A glutamine on one of the target's helices sits at the heart of the site, met by two heavy-chain loops of the starting antibody Fv. The target is an IS200/IS605 family transposase from Parasutterella, possibly just one domain of it. All structures and outcomes here come from computational prediction and assessment of the interface, not from measurement.

Target: MQLSTGSHCVINLKAHLIFVVAYRRKVISSTILERLKEIFADLCLRDQVRPLECSQEEDHVHLLISYPPTICFSNLVRKLKTISSLKICQEFFNQIRRMLWGKRFWTKSYCVI

Starting Fv: VH: QVQLVQSGAEVKETGESLNISCKVSGNIDTGDFISWVRQMPGNGLEWMGRILIGRSDTNYRPSFQGHVTISADKSTSTAYLQWRSLKASDTAMYYCARMIFEIDEDTDVIYTYYIWGQGTMVTVSS VL: EIVMTQSPLTLPVTPGAPASISCRSSQSLLFSNGYSYLDWYLQKPGQSPQLLIYLTSKRYSGVPDRFSGSGSGTDFTLKISRVEAEDVGVYYCMQDLDYVDFGQGTRLEIK

Predicted starting complex, target first:
């Protein structure tokens, strides 16, 4: 999407969303991370948000997005955390259930930069 | 709404093969866990095993291992319960059940529950 | 596998009276988060089972508040404060940590 010129200026802002895996265990394999990228991308696009990059550093997952000024971050983050945790726990049940069964996948907090 | 629709009642003889089906309808095609549960006449519920549709991960209760085969067709979101040679003791109601993962909003704890098919009555005469 | 033992197996109850069903598991269902993963299901005559209680004490959506669950670890109780005719059926406790294990069932009867 190119920014318009000579008409209404549509500004896409950028933000870094940082999600922390609960209990600081390394539960995210490269396969799980790739699936998280797909889930985040789908959810972002449904809300007119463009996912630019998603990476992992220890127990943190970083999601860089481009978004319209009208976005409500609290709603977006809630969707991202809720749906991703359900899908990952379901799809990778046998791999991670004993580590995370009965626990949160993500912490309750997040960071926006 | 997600529904599980099972194939119709079966009347068979000892030694015959049988394949009964459970189709998941609605918005969810793959990634579902489908369990099979037996209920013999006048008896309680017995979990037989489960499969993840789309990944072919199958888990059996040991007492059913080798007696039945649980399989799935990813393209149709259908799970199957199969016998190669039926016994009279296989006479029972058979339910499929889809495992649902939910988050309790008060605690953010993930829990599971099951949505059940309507059941398939299998009658095996000797 | 976890053995789930229910008591009583048959429970005749006068309409309007309270009812109590016990379930004991052979292993603890308590997790480090403080919750015990014990569910209660009701199978009404001619129907598929339906969820009543999850996480020991949490009522599923649409379940009347006369149903309550309690317990922890290995000992659990389902209570019905005032039994109604529609409550007839077989009640199962259930756990699904690894295998899915049901109790034997408690048949609630009006009389």
């Amino acid at each position: 999407m190119q920014l318009s010129t000579g008409s209404h200026c549509v500004i896409n802002l950028k933000a870094h969303l940082i999600f922390v895996v609960a209990y600081r265990r390394k539960v995210i394999s490269s396969t799980i991370l790739e699936r998280l990228k797909e889930i985040f991308a789908d959810l972002c696009l449904r809300d007119q948000v463009r996912p630019l990059e998603c990476s992992q550093e220890e127990d943190h997952v970083h999601l860089l997005i481009s978004y319209p000024p009208t976005i409500c971050f609290s709603n977006l983050v809630r969707k991202l955390k809720t749906i991703s945790s359900l899908k990952i726990c379901q799809e990778f049940f046998n791999q991670i259930r004993r580590m995370l069964w009965g626990k949160r996948f993500w912490t309750k907090s997040y960071c926006v930069i | 709404q997600v529904q599980l629709v099972q194939s119709g009642a079966e009347v068979k003889e000892t030694g015959e093969s049988l394949n009964i089906s459970c189709k998941v309808s609605g918005n969810i095609d793959t990634g579902d866990f489908i369990s099979w549960v037996r209920q013999m006449p006048g008896n309680g519920l017995e979990w037989m095993g489960r499969i993840l549709i789309g990944r072919s991960d199958t888990n059996y209760r040991p007492s059913f291992q080798g007696h039945v085969t649980i399989s799935a067709d990813k393209s149709t979101s259908t799970a199957y319960l199969q016998w190669r040679s039926l016994k009279a003791s296989d006479t029972a109601m058979y339910y499929c059940a889809r495992m649902i993962f939910e988050i309790d909003e008060d605690t953010d704890v993930i829990y599971t529950y099951y949505i059940w098919g309507q059941g398939t009555m299998v009658t095996v005469s000797s | 596998e976890i053995v789930m033992t229910q008591s009583p197996l048959t429970l005749p109850v006068t309409p309007g009276a309270p009812a109590s069903i016990s379930c004991r598991s052979s292993q603890s269902l308590l997790f480090s988060n403080g919750y015990s993963y014990l569910d209660w299901y009701l199978q009404k005559p001619g129907q598929s089972p339906q969820l009543l209680i999850y996480l020991t004490s949490k009522r599923y959506s649409g379940v009347p508040d006369r149903f309550s669950g309690s317990g922890s670890g290995t000992d659990f109780t389902l209570k019905i404060s005032r039994v109604e005719a529609e409550d007839v059926g077989v009640y199962y406790c259930m756990q699904d940590l690894d295998y899915v294990d049901f109790g034997q069932g408690t048949r609630l009867e009006i009389k």

Numbering is sequential along each chain. Antibody residues are marked VH or VL, and unmarked residues belong to the target. The glutamine, Q90, lies near F93 in a helical stretch that leads through R97 and R98 into a basic loop bearing K103, R104 and K108. Each mutant is built on, and compared with, the best design so far, called the incumbent.

## Mutant 1

With VH R50K/VL D98E, the modelled interface deteriorates. In the incumbent, VH R50 in CDR-H2 lies near the like-charged R97, while VL D98 in CDR-L3 forms salt bridges with R97 and R98. Both changes preserve charge but alter reach. The mutant cannot be placed reliably on the target, so its contacts offer no explanation.

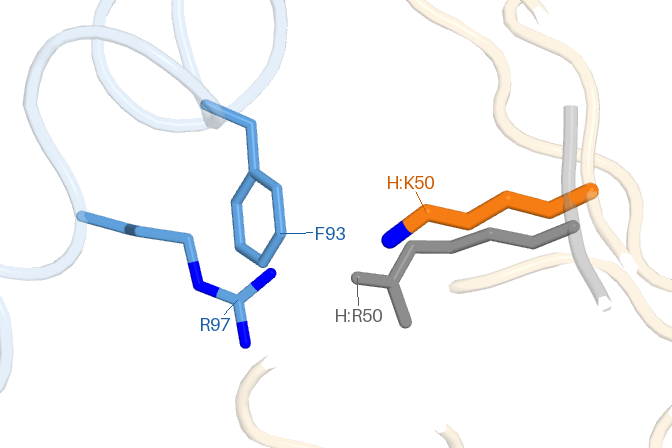
VH R50K beside F93 and R97, with the old side chain gray, the new one orange and target residues blue. In every panel, a dashed line is a polar contact in that particular model; some don't hold up in repeat predictions, and the text doesn't count them.

## Mutant 2

VH R55I/VL D98N underperforms in silico. Isoleucine cannot supply the hydrogen bond from VH R55, in CDR-H2, to the E91 backbone, and asparagine lacks the charge that pairs VL D98 with R97 and R98. Either could matter, but the binding geometry is again too uncertain to tell.

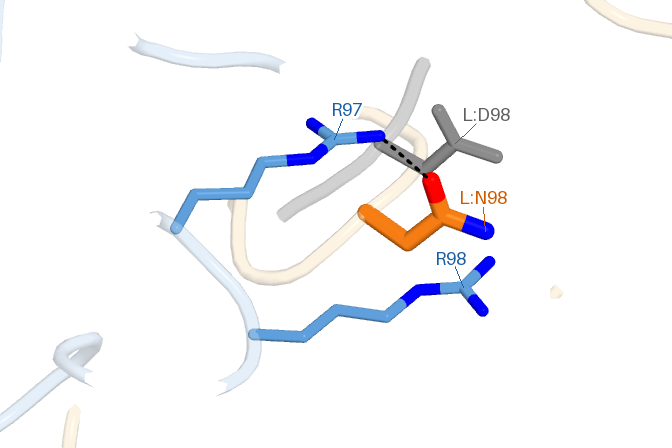
VL D98N with target R97 and R98.

## Mutant 3

VH F33N/L52N brings a large predicted gain. VH F33 in CDR-H1 rests against Q90 and F93, whereas VH L52 in CDR-H2 only grazes E91. Both asparagines hydrogen-bond to the Q90 backbone, and VH N52 also reaches that of E91. Small amides plausibly suit this exposed main chain better than hydrophobic groups do. Nearby, VH R50 settles against F93 and VH D57 bonds to N94, although VL L97 loses its backbone bond to R97. Both changes are kept.

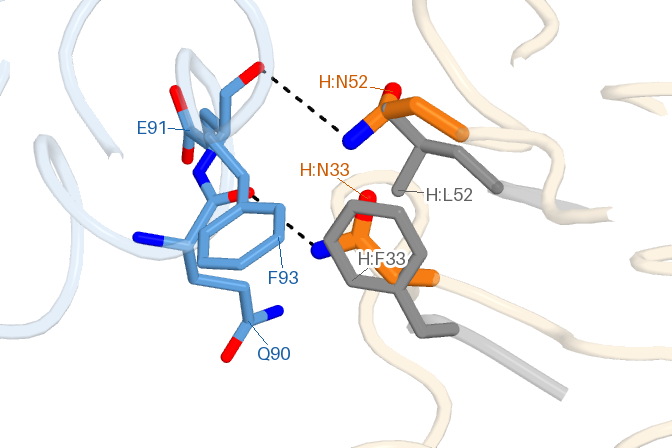
VH F33N/L52N with target Q90, E91 and F93.

## Mutant 4

VH D108L/VL N33E is predicted to stabilize the complex. In CDR-H3, leucine gives up the aspartate's salt bridge to R104 but lies against both K81 and R104, whose long side chains offer nonpolar surface. In CDR-L1, the glutamate trades contact with G102 for salt bridges to R104 and K108. VH I110 also gains a main-chain hydrogen bond with K103. Charge pairing thus passes from VH to VL while packing grows, which may explain the result. The pair joins the incumbent.

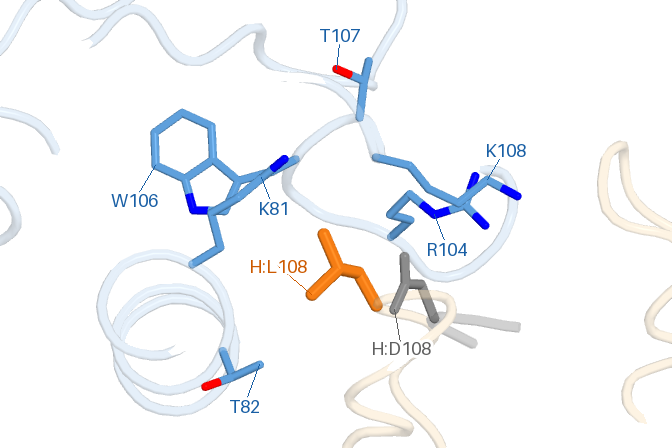
VH D108L amid target K81, R104 and K108.

## Mutant 5

Predicted affinity falls with VH N52L/VL D96S. The restored leucine touches F93 and N94 but cannot hydrogen-bond to the Q90 backbone. Serine in CDR-L3 loses the aspartate's salt bridge to K103, and the pairing of VL E33 with K108 also lapses. The added packing apparently fails to repay these polar losses.

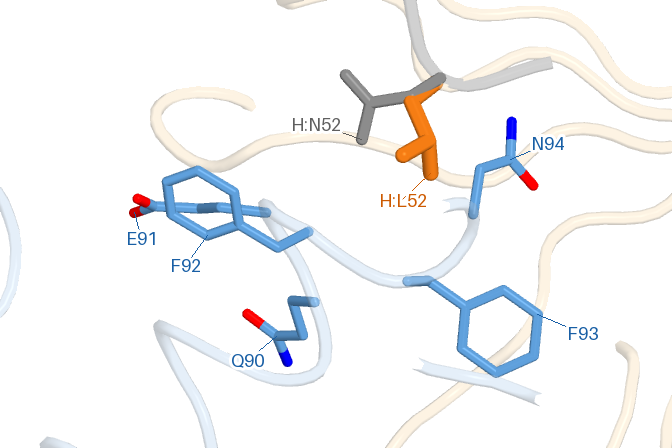
VH N52L beside target Q90, F93 and N94.

## Mutant 6

VH I51L/F101H gives a predicted loss. VH position 51, in CDR-H2, has little target contact with either side chain. VH F101 in CDR-H3 covers C89, Q90 and F93, whereas histidine no longer reaches C89. A smaller, more polar ring may fit this largely hydrophobic patch less well, despite some new packing elsewhere.

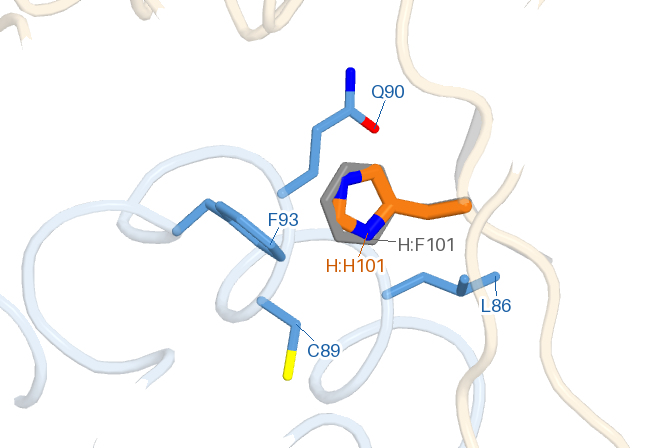
VH F101H near target C89, Q90 and F93.

## Mutant 7

VH L108G/Y114F is predicted to destabilize the complex. Glycine abandons the leucine's packing against K81 and scarcely meets R104, while VH E105 loses contact with T82. Neither residue at VH position 114 engages the target steadily. The missing leucine is the likelier cause, and glycine may also loosen CDR-H3.

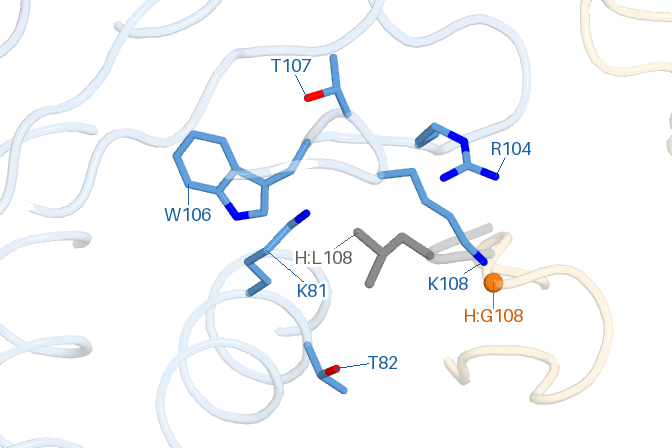
VH L108G amid target K81, T82 and R104.

## Mutant 8

The modelled interface worsens with VH T107L/VL D98N. The backbone hydrogen bond from VH position 107 in CDR-H3 to R104 disappears. VL N98 hydrogen-bonds to R97 but forfeits the salt bridges to R97 and R98. Contacts to the basic loop from VH L108, VL E33 and VL Y37 also lapse, so the cost may be widely spread.

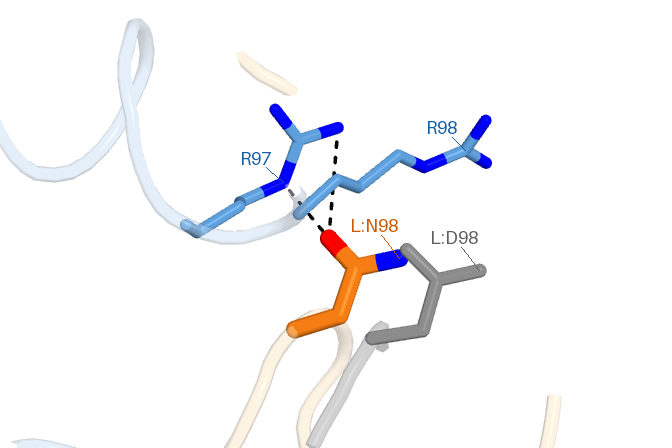
VL D98N facing target R97 and R98.

## Mutant 9

VL Y37W/D98V leaves predicted affinity about level. Tryptophan in CDR-L1 retains the tyrosine's packing on K103 but not its hydrogen bond to the G102 backbone. Valine only brushes R97, with no salt bridges. The contacts do not explain why these losses are tolerated, but the result suggests that VL D98 is not indispensable. The incumbent stays.

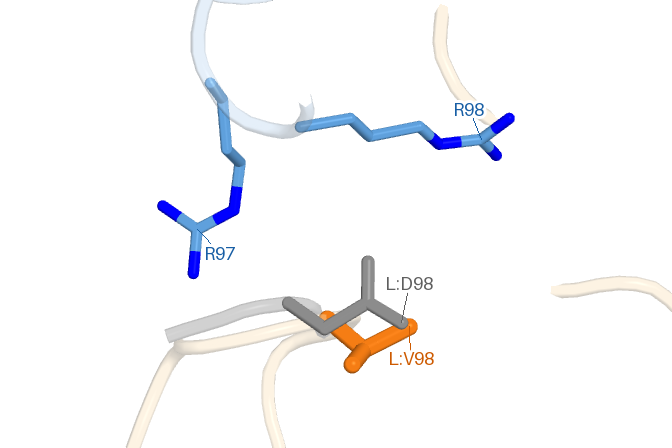
VL D98V with target R97 and R98.

## Mutant 10

A large predicted loss follows VH N33F/VL F31Y. The restored phenylalanine contacts F93, but both VH positions 33 and 52 lose their hydrogen bonds to the Q90 backbone. In CDR-L1, tyrosine keeps contact with G102 and loses W101. The bulky VH ring may disturb its neighbours, though its share of the loss cannot be separated from the tyrosine's.

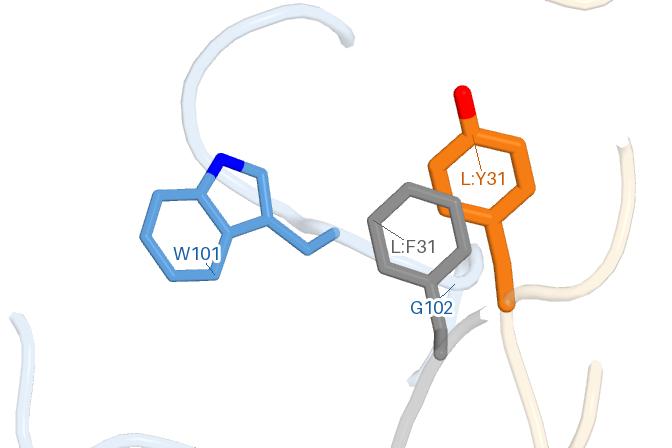
VL F31Y beside target W101 and G102.

## Mutant 11

VL Y37F/Y99A outperforms the incumbent in silico. Without the hydroxyl, VL position 37 loses its bond to the G102 backbone but still leans on K103. Alanine in CDR-L3 removes a ring that only skims R97 and R98. VL S32 now bonds to the G102 backbone and VL L97 meets K103, while VL D96 loses its salt bridge there. The benefit may come from this resettling around the loop. Both changes are carried forward.

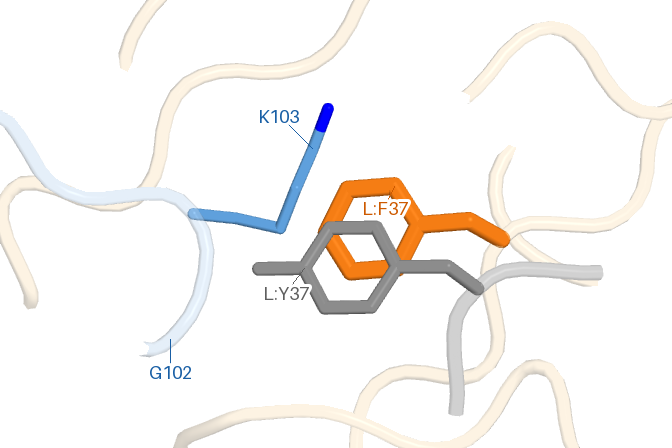
VL Y37F with target G102 and K103.

## Mutant 12

With VH N52I/I103Y, predicted affinity falls sharply. Isoleucine contacts E91 and F93 in place of the asparagine's bonds to the Q90 and E91 backbone. VH N33 also lets go of Q90, and VH R50 of N94. Tyrosine in CDR-H3 meets T82 and L86 just as the isoleucine does, so the disrupted hydrogen bonding is the more visible explanation.

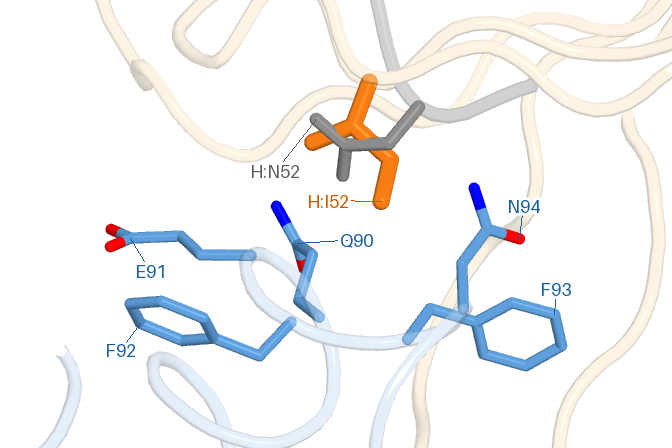
VH N52I near target Q90, E91 and F93.

## Mutant 13

VH N33Y/VL L97V underperforms in the model. Tyrosine packs against F93 and N94 and hydrogen-bonds to their backbone, but neither it nor VH N52 bonds to the Q90 backbone. The shorter valine in CDR-L3 largely withdraws from K103. The tyrosine's new contacts appear insufficient to offset these losses.

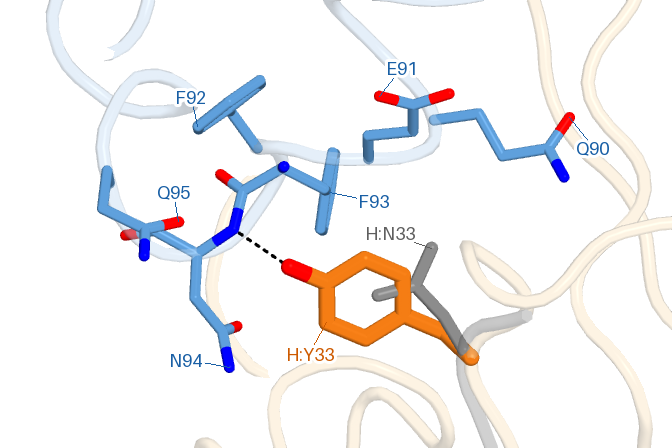
VH N33Y near target Q90, F93 and N94.

## Mutant 14

For VH N52I/F101M, the modelled interface deteriorates. Methionine preserves the phenylalanine's contacts and adds L86. Isoleucine lies against E91, F93 and N94, but the asparagine's hydrogen bonds are gone, as are those from VH D29, VH G31 and VH N33 to Q90. The loss is smaller than when VH N52I accompanies VH I103Y, hinting that the partner change also matters.

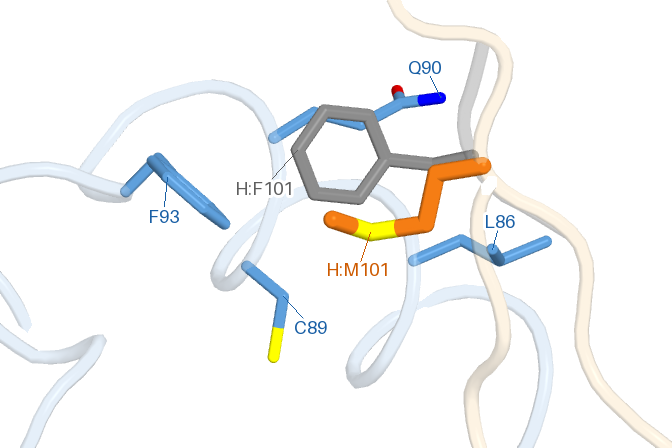
VH F101M against target L86, C89, Q90 and F93.

## Final design and site preferences

Mutant 11 is the best design, carrying VH F33N/L52N/D108L and VL N33E/Y37F/Y99A. Its interface is predicted with confidence and represents a large computed improvement over the start.

Final Fv: VH: QVQLVQSGAEVKETGESLNISCKVSGNIDTGDNISWVRQMPGNGLEWMGRINIGRSDTNYRPSFQGHVTISADKSTSTAYLQWRSLKASDTAMYYCARMIFEIDEDTLVIYTYYIWGQGTMVTVSS VL: EIVMTQSPLTLPVTPGAPASISCRSSQSLLFSEGYSFLDWYLQKPGQSPQLLIYLTSKRYSGVPDRFSGSGSGTDFTLKISRVEAEDVGVYYCMQDLDAVDFGQGTRLEIK

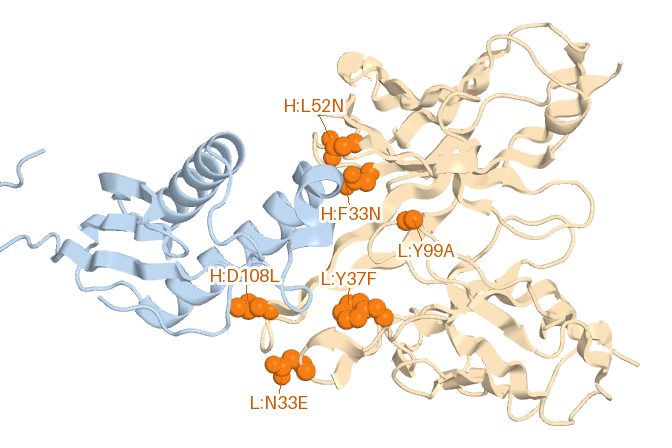
The whole final complex, with the target pale blue, the binder pale orange and side chains that differ from the start as orange spheres.

Because every mutant pairs changes, preferences at single positions remain inferences. The predictions most consistently favor small amides at VH positions 33 and 52, hydrogen-bonded to the backbone of Q90 and E91. Along the helical surface from T82 to F93, the favored design places the hydrophobic VH F101, VH I103 and VH I110. At the basic loop, the predictions favor nonpolar packing together with an acid: VH L108 against K81 and R104, VL F37 and VL L97 against K103, and VL E33 paired with R104 and K108. VL D98 complements R97 and R98, though it appears replaceable in at least one setting.

The predictions disfavor aromatic or aliphatic replacements for the two VH asparagines, each of which accompanies a loss. On thinner evidence, they also argue against histidine at VH position 101 and against shortening VH L108 or VL L97.